Changing a nanobody against a DUF1320 domain-containing protein

The target is a DUF1320 domain-containing protein from Oscillospiraceae, possibly one domain of it: MSCWEVKDYLGELTDISAYKEEEILPLCRSCIKEIDSRLKPDADREDFRVIAAAAGLAYYKLALKKSSLESEPSITSFKAGDVSIEQDSKTVEDFLERAKDFYDKKSADIIPLCKDDSFAFNQIKVM

The starting binder was this nanobody: DVQLVESGGGLVQPGGSLRLSCAASESIVSTYLMAWYRQGPGEQRELVAVIFRSGSTDYADSVKGRFTISRDNAKNMVYLLMSNLRPEDTAVYYCNRGGGGPWGQGTQVTVSS

Co-folded model of the target and the binder:
């Protein structure tokens, strides 16, 4: 899977025209690397589910960044929510939850392609 | 009309630990994702940790393995357990529902050498 395939899919999930390529391309490469690290050695990296999972991860990371940027007093998300009402906060929260839900679904779709890496390891010492 | 009150900050030596608490005035902790943010001197506010309605968590790379977000829905509390603190963790820490709503005063964490 290429950085451009992932960026193209990401652009279908959310408007990325406000972001510079210097921000988007490294994000996509990072997400590809993260997804690739989970895949079995023989998994088809051109499987559309793999591309969708990488794009979903990028979408989720953009939503996390947007959640942080909403703490700035002057930022309005592309003037799209520049009404005087306090709708921006709910829009940001909805965006983050939607992006997480999308990524979780696409991440689940690639489980058969992933290494058997016990994701439960994060729970070992909590007991 | 929902209030979020942060507490538990203080002065701590590098390598030390703190547990931050966030009290909600209403039952929002189970209804929304909850997150901790921080703002250092002269810096933009950044997301540190998030806990989603599902219970899934995520962390900024700079704090992974050192910080743990949790919540107690019955008490309307969100926590941030911070371990192995470093001087760069010095900031005002805020809890919030994912960037929404009004922000509180936060709680100051100072890690001094």
């Amino acid at each position: 899977m290429s950085c451009w395939e992932v960026k193209d899919y990401l652009g279908e999930l959310t408007d990325i025209s406000a972001y510079k390529e210097e921000e988007i391309l490294p994000l996509c490469r990072s997400c590809i690397k993260e997804i690739d690290s989970r895949l079995k050695p023989d998994a088809d990296r051109e499987d559309f589910r793999v591309i969708a999972a990488a794009a979903g991860l990028a979408y989720y990371k953009l939503a996390l960044k947007k959640s942080s940027l909403e703490s700035e007093p002057s930022i309005t998300s592309f003037k799209a929510g520049d009404v005087s009402i306090e709708q921006d906060s709910k829009t940001v929260e909805d965006f983050l939850e939607r992006a997480k839900d999308f990524y979780d679904k696409k991440s689940a779709d690639i489980i058969p392609l992933c290494k058997d890496d016990s994701f439960a390891f994060n729970q070992i010492k909590v007991m | 009309d929902v209030q979020l009150v942060e507490s538990g900050g203080g002065l701590v030596q590098p390598g030390g630990s703190l547990r931050l608490s966030c009290a909600a005035s209403e039952s929002i902790v189970s209804t929304y994702l909850m997150a901790w943010y921080r703002q250092g001197p002269g810096e933009q506010r950044e997301l540190v940790a998030v806990i989603f309605r599902s219970g899934s968590t995520d962390y900024a790379d700079s704090v992974k393995g050192r910080f743990t977000i949790s919540r107690d829905n019955a008490k309307n509390m969100v926590y941030l357990l911070m371990s192995n603190l470093r001087p760069e963790d010095t900031a005002v820490y805020y809890c919030n529902r994912g960037g929404g709503g009004p922000w509180g005063q936060g709680t100051q964490v100072t890690v001094s050498s």

Residues are numbered sequentially along each chain, without an antibody numbering scheme. All structures were computed, and each gain or loss reflects how a structure prediction model rated the interface, with nothing measured.

The site was largely helical. Binder Y32 and L33 in CDR1 lay against target E93, L96 and E97. In CDR2, F52 packed on target Y60, L96 and K100, R53 touched E97, and D58 hydrogen-bonded to Y60. From CDR3, R97 formed a salt bridge with target E93, while framework residues Y37, R45 and L47 met the stretch from target L64 to S71. Each round altered the best binder so far, called the parent sequence.

Round 1 tried Y32R in CDR1, which gave a poorer predicted binder. The tyrosine had rested on target E93. Arginine might seem a natural partner for that glutamate, but the variant could not be placed with confidence, so its contacts offered no explanation.

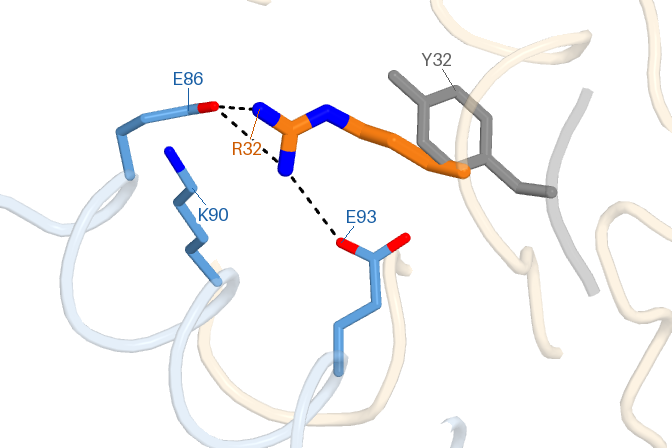
Y32R near target E86, K90 and E93, with the old side chain gray, the new one orange and target residues blue. Here and below, any dashes link polar atoms that lie close in one sampled model; a bond that most other predictions lack is treated as absent in the text.

Round 2 combined L33W/S56E/R97E, for a large predicted loss. Binder L33 had packed on target L96 and E97, S56 had grazed K100, and R97 had paired with E93. No reliable pose emerged. Tryptophan may have crowded the helix, or the reversed charge at 97 may have repelled E93.

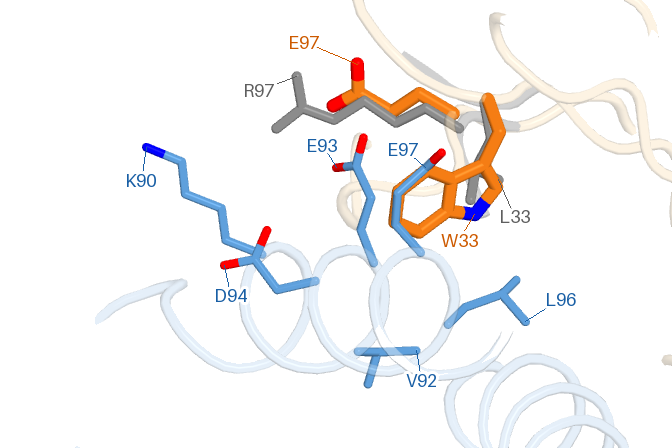
L33W and R97E laid onto the parent's pose, near target E93, L96 and E97.

Round 3 paired Y32R/L33I and produced a better predicted binder. The pose shifted, and binder R32 formed a salt bridge with target E93, though close to the like charge of K90. Binder R97 gave up its own bridge to E93. I33 retained leucine's packing on target L96 and E97 and added packing and a backbone hydrogen bond to E93. Since Y32R alone had been a loss, isoleucine made the difference in this background, perhaps because its branch near the backbone seated CDR1 differently. Both changes entered the parent sequence.

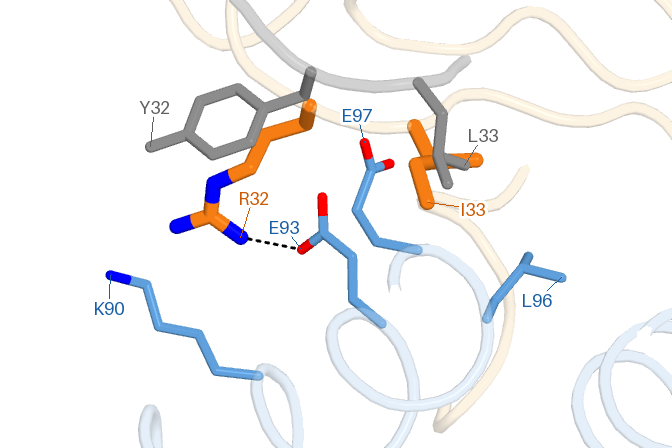
L33I and Y32R with target K90, E93, L96 and E97.

Round 4, G100H/P102H in CDR3, was a much poorer predicted binder. Binder G100 had only brushed target S67, E70, S71 and V92, and P102 had no consistent contact. The variant's placement was uncertain. Glycine and proline both shape loops, so replacing them may have disturbed CDR3.

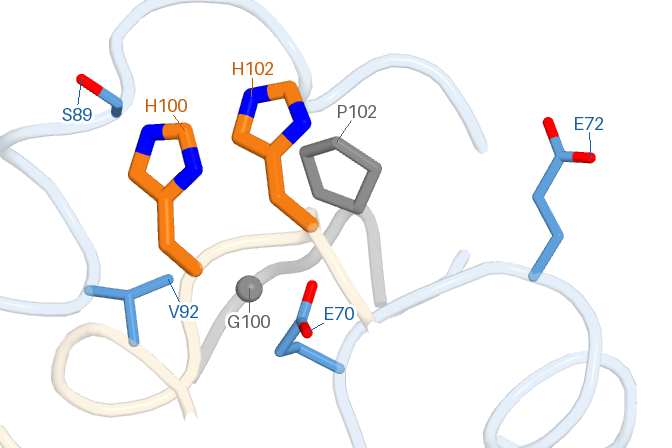
G100H and P102H near target E70, E72, S89 and V92.

In round 5, R32K/G100S brought a large predicted loss. Lysine kept the charge that binder R32 offered target E93, but it is shorter and makes fewer hydrogen bonds. Serine reduced backbone freedom at 100. With no dependable pose, neither change could be singled out.

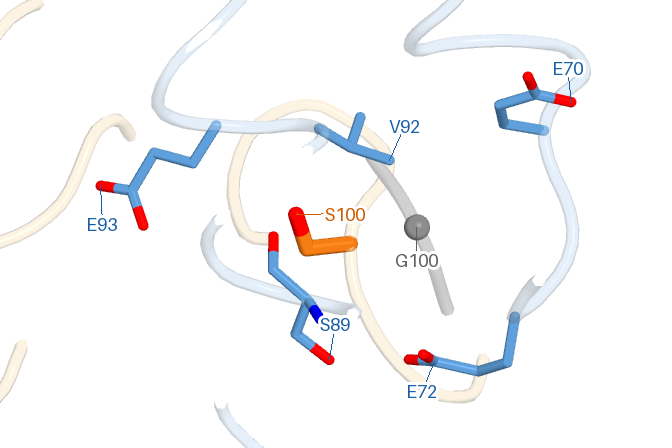
G100S laid onto the parent's pose, near target E70, S89 and V92.

Round 6 tested R32G alone, and it was a far poorer predicted binder. Glycine removed the side chain that packed and paired with target E93, and the model no longer settled on a pose. This suggested that the parent sequence relied on the arginine.

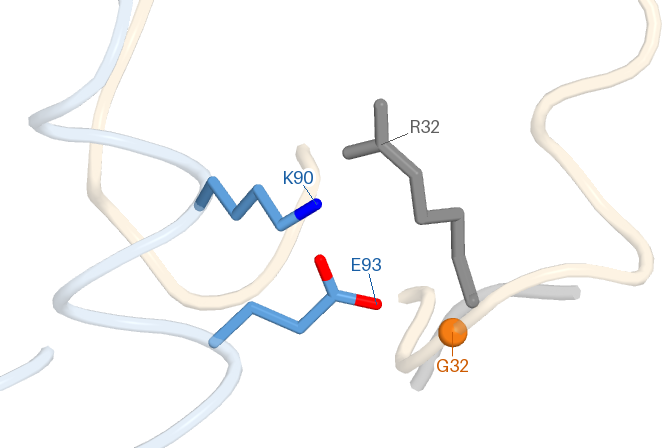
R32G beside target K90 and E93.

Round 7 made R32H/G98Q, a large predicted loss. Histidine is short and mostly uncharged, so it was unlikely to preserve the bridge to target E93. Glutamine put a polar group where binder G98 had lightly touched target S67, V92 and L96. Either could explain why no clear complex formed in the model.

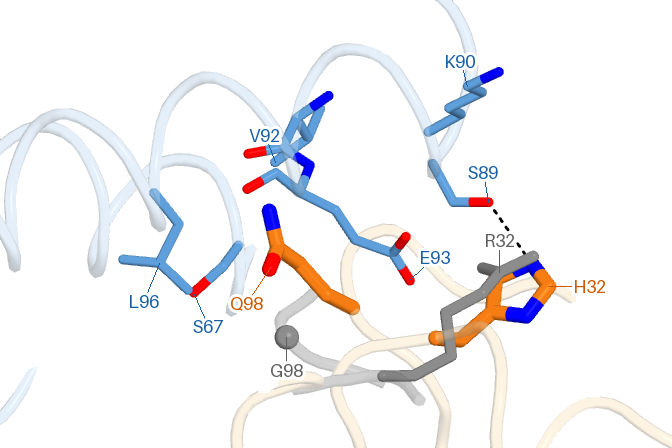
G98Q and R32H with target S67, V92, E93 and L96.

With I33A/R53S, round 8 yielded a much poorer predicted binder. In the parent sequence, I33 packed on target E93, L96 and E97, and R53 in CDR2 bridged both glutamates. The smaller replacements presumably sacrificed packing and charge pairing together, though the pose was too uncertain to show it.

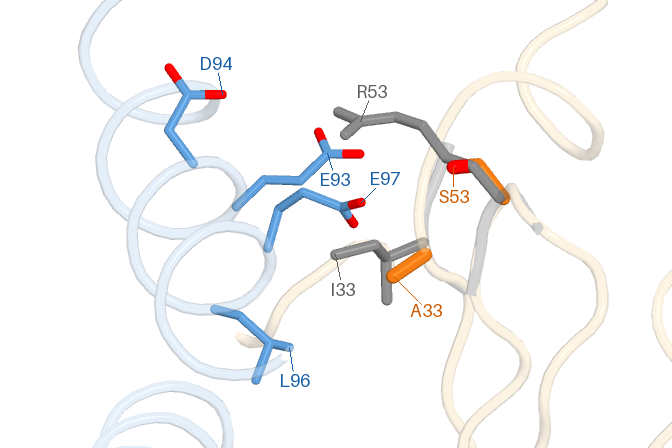
I33A and R53S laid onto the parent's pose, near target E93, L96 and E97.

Round 9 introduced R32Y/I33N/G98L, and the predicted loss was large. Restoring tyrosine removed a positive charge from target E93, asparagine made the packing residue at 33 polar, and leucine added bulk near target V92 and L96. No trustworthy structure was available to separate these effects.

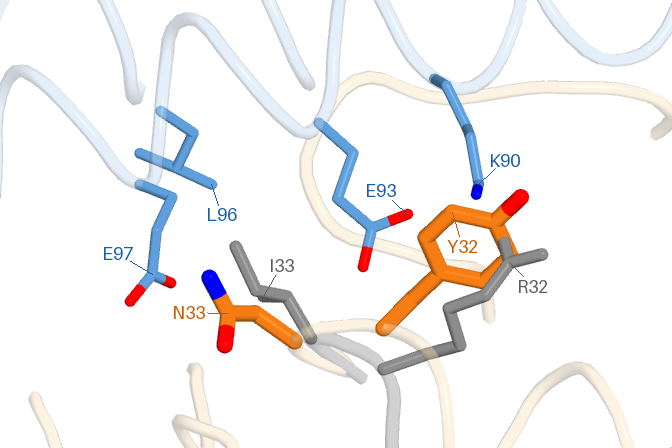
R32Y and I33N laid onto the parent's pose, near target K90, E93 and E97.

Round 10 was the single change I33D, a far poorer predicted binder. Its placement was unresolved, but the chemistry suggested a reason. Aspartate would replace hydrophobic packing with a negative charge beside target E93 and E97.

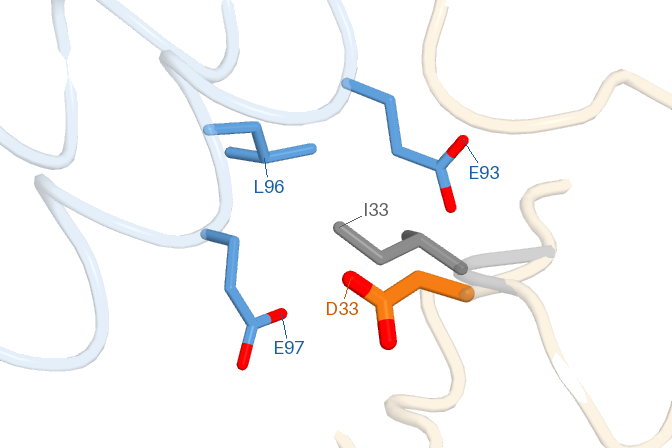
I33D laid onto the parent's pose, beside target E93, L96 and E97.

In round 11, I33L/R97T/G100I led to a large predicted loss. The model could not dock this variant convincingly. Returning to leucine recreated the R32 and L33 pairing of round 1, which may have been enough. It also replaced binder R97, by then hydrogen-bonded to target S89, and the flexible G100.

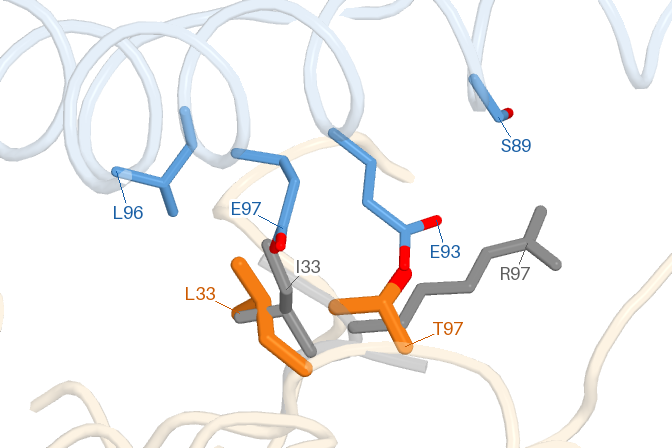
I33L and R97T laid onto the parent's pose, near target S89, E93 and L96.

Round 12 tried G100Q, which made a much poorer predicted binder. Glycine's faint contacts with target S67, E70, S71 and V92 did not explain so large an effect, and the variant had no firm pose. In this parent sequence, CDR3 may have depended on the backbone freedom at 100.

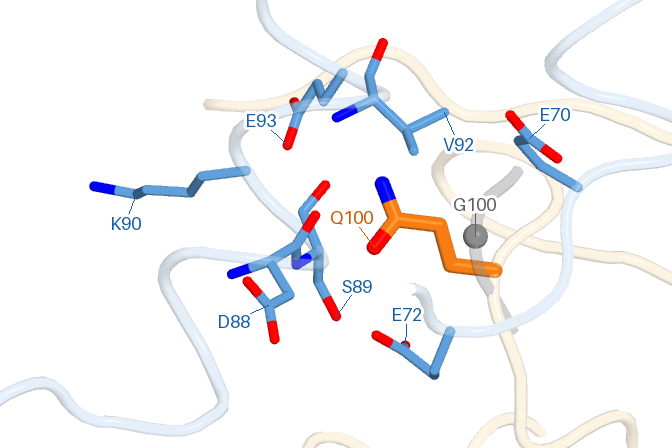
G100Q laid onto the parent's pose, near target E70, S89 and V92.

Round 13 tried G98I, which made a better predicted binder. Where glycine had scarcely reached the target, isoleucine packed on S67, E93 and L96, probably filling space left empty before. The pose shifted, and binder S56 gained a hydrogen bond to target K100. G98I joined the parent sequence.

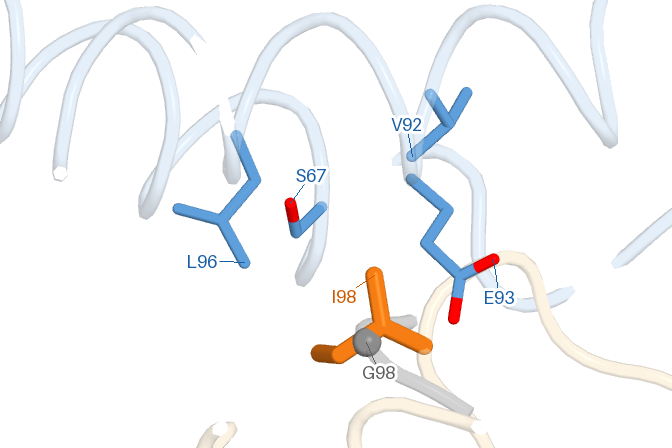
G98I among target S67, V92, E93 and L96.

Round 14 combined I33Y/R53S/I98L, for a large predicted loss. Tyrosine enlarged the binder residue lying against target E93, serine removed the bridges to E93 and E97, and leucine reshaped the new packing at 98. The binding geometry was left undetermined, so this did not show that leucine alone was unsuitable.

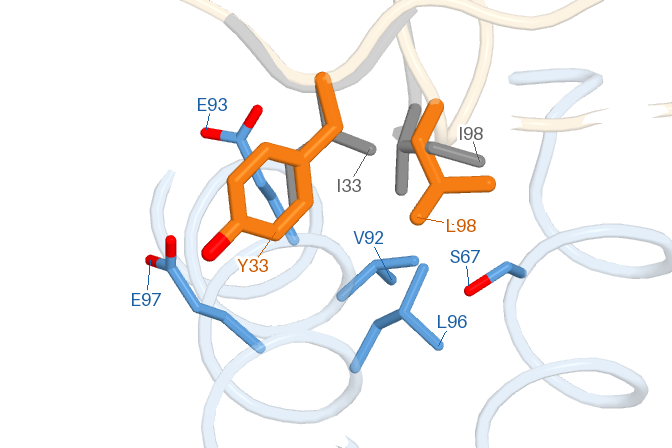
I98L and I33Y laid onto the parent's pose, near target S67, E93 and L96.

In round 15, G100Y left predicted binding about the same. Binder G100 had been just within reach of target S71. Tyrosine packed on target I85 and S89 and made a backbone hydrogen bond to S89, while binder P102 also met I85. A large residue could therefore fit here, at least with I98 present, but the extra contacts brought no clear benefit. The parent sequence kept glycine.

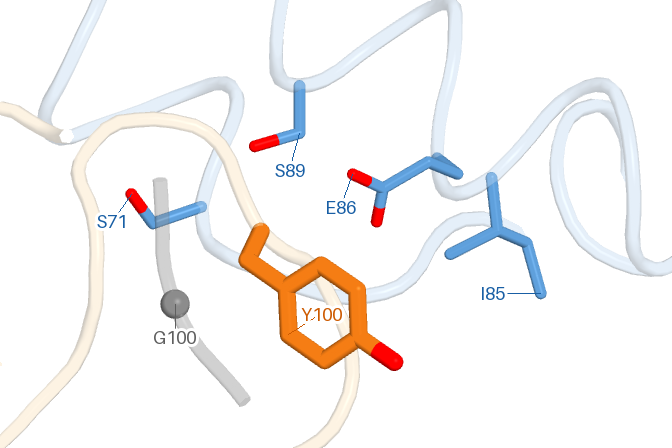
G100Y with target S71, I85, E86 and S89.

Round 16, I33K/I98Q, was a far poorer predicted binder. Both isoleucines had packed on target E93, and I98 also on S67 and L96. The model found no convincing arrangement. Although lysine might complement the nearby glutamates, two flexible polar side chains probably could not replace that packing.

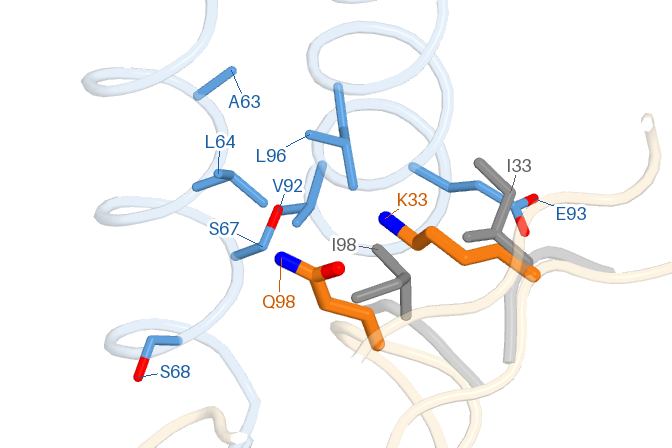
I98Q and I33K laid onto the parent's pose, near target S67, E93 and L96.

Round 17 applied R53K/S56D/Y59R in CDR2, for a predicted gain. Binder K53 preserved the salt bridges to target E93 and E97. D56 turned serine's hydrogen bond with target K100 into a salt bridge with packing, despite lying near the negative D104. Position 59 had no lasting contact before or after, and binder D1 came close to the like charge of target D82. The new bridge was a plausible source of the gain, but no change was tested alone. All three were kept.

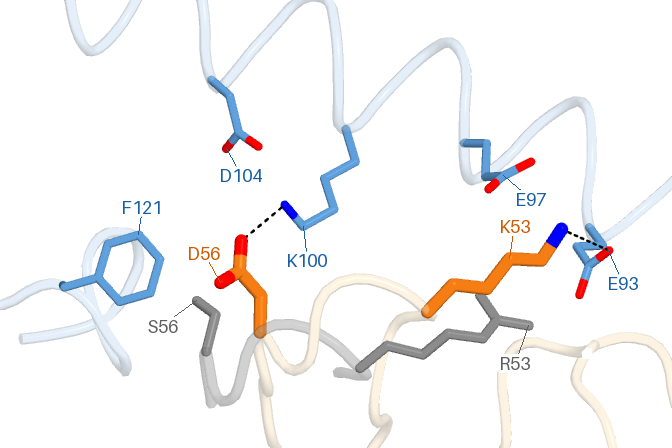
R53K and S56D with target E93, E97, K100 and D104.

The best design carried Y32R/L33I/R53K/S56D/Y59R/G98I. It was a far better predicted binder than the start, with a moderately confident interface.

Its sequence was: DVQLVESGGGLVQPGGSLRLSCAASESIVSTRIMAWYRQGPGEQRELVAVIFKSGDTDRADSVKGRFTISRDNAKNMVYLLMSNLRPEDTAVYYCNRIGGGPWGQGTQVTVSS

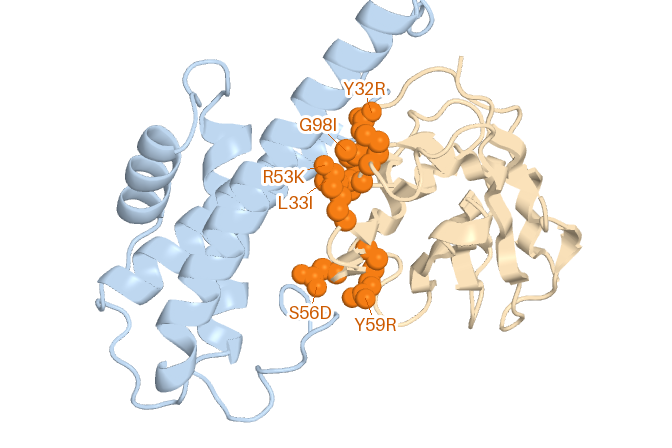
The whole final complex, with the target pale blue, the binder pale orange and side chains differing from the start as orange spheres.

For this target, the predictions favor positive side chains facing its acidic helical surface. In the best design, binder R32 bridged target E86 and E93, K53 bridged E93 and E97, and R97 bridged E86. Arginine at 32 paid off only once isoleucine accompanied it at 33. Isoleucine at 98 supplied packing on target S67, E93 and L96, and aspartate at 56 suited target K100. Binder F52 and D58 on target Y60, and framework Y37, L47 and R45 along target L64 to E70, completed the main contacts but were never varied.

The predictions argue most directly against stripping the side chain from 32 or putting an acid at 33. Removing the positive charge at 53 and making 98 polar also look unfavorable, though both were tried only in combinations. Glycine remains the cautious choice at 100, where glutamine was a large predicted loss in one background and tyrosine was merely tolerated in another.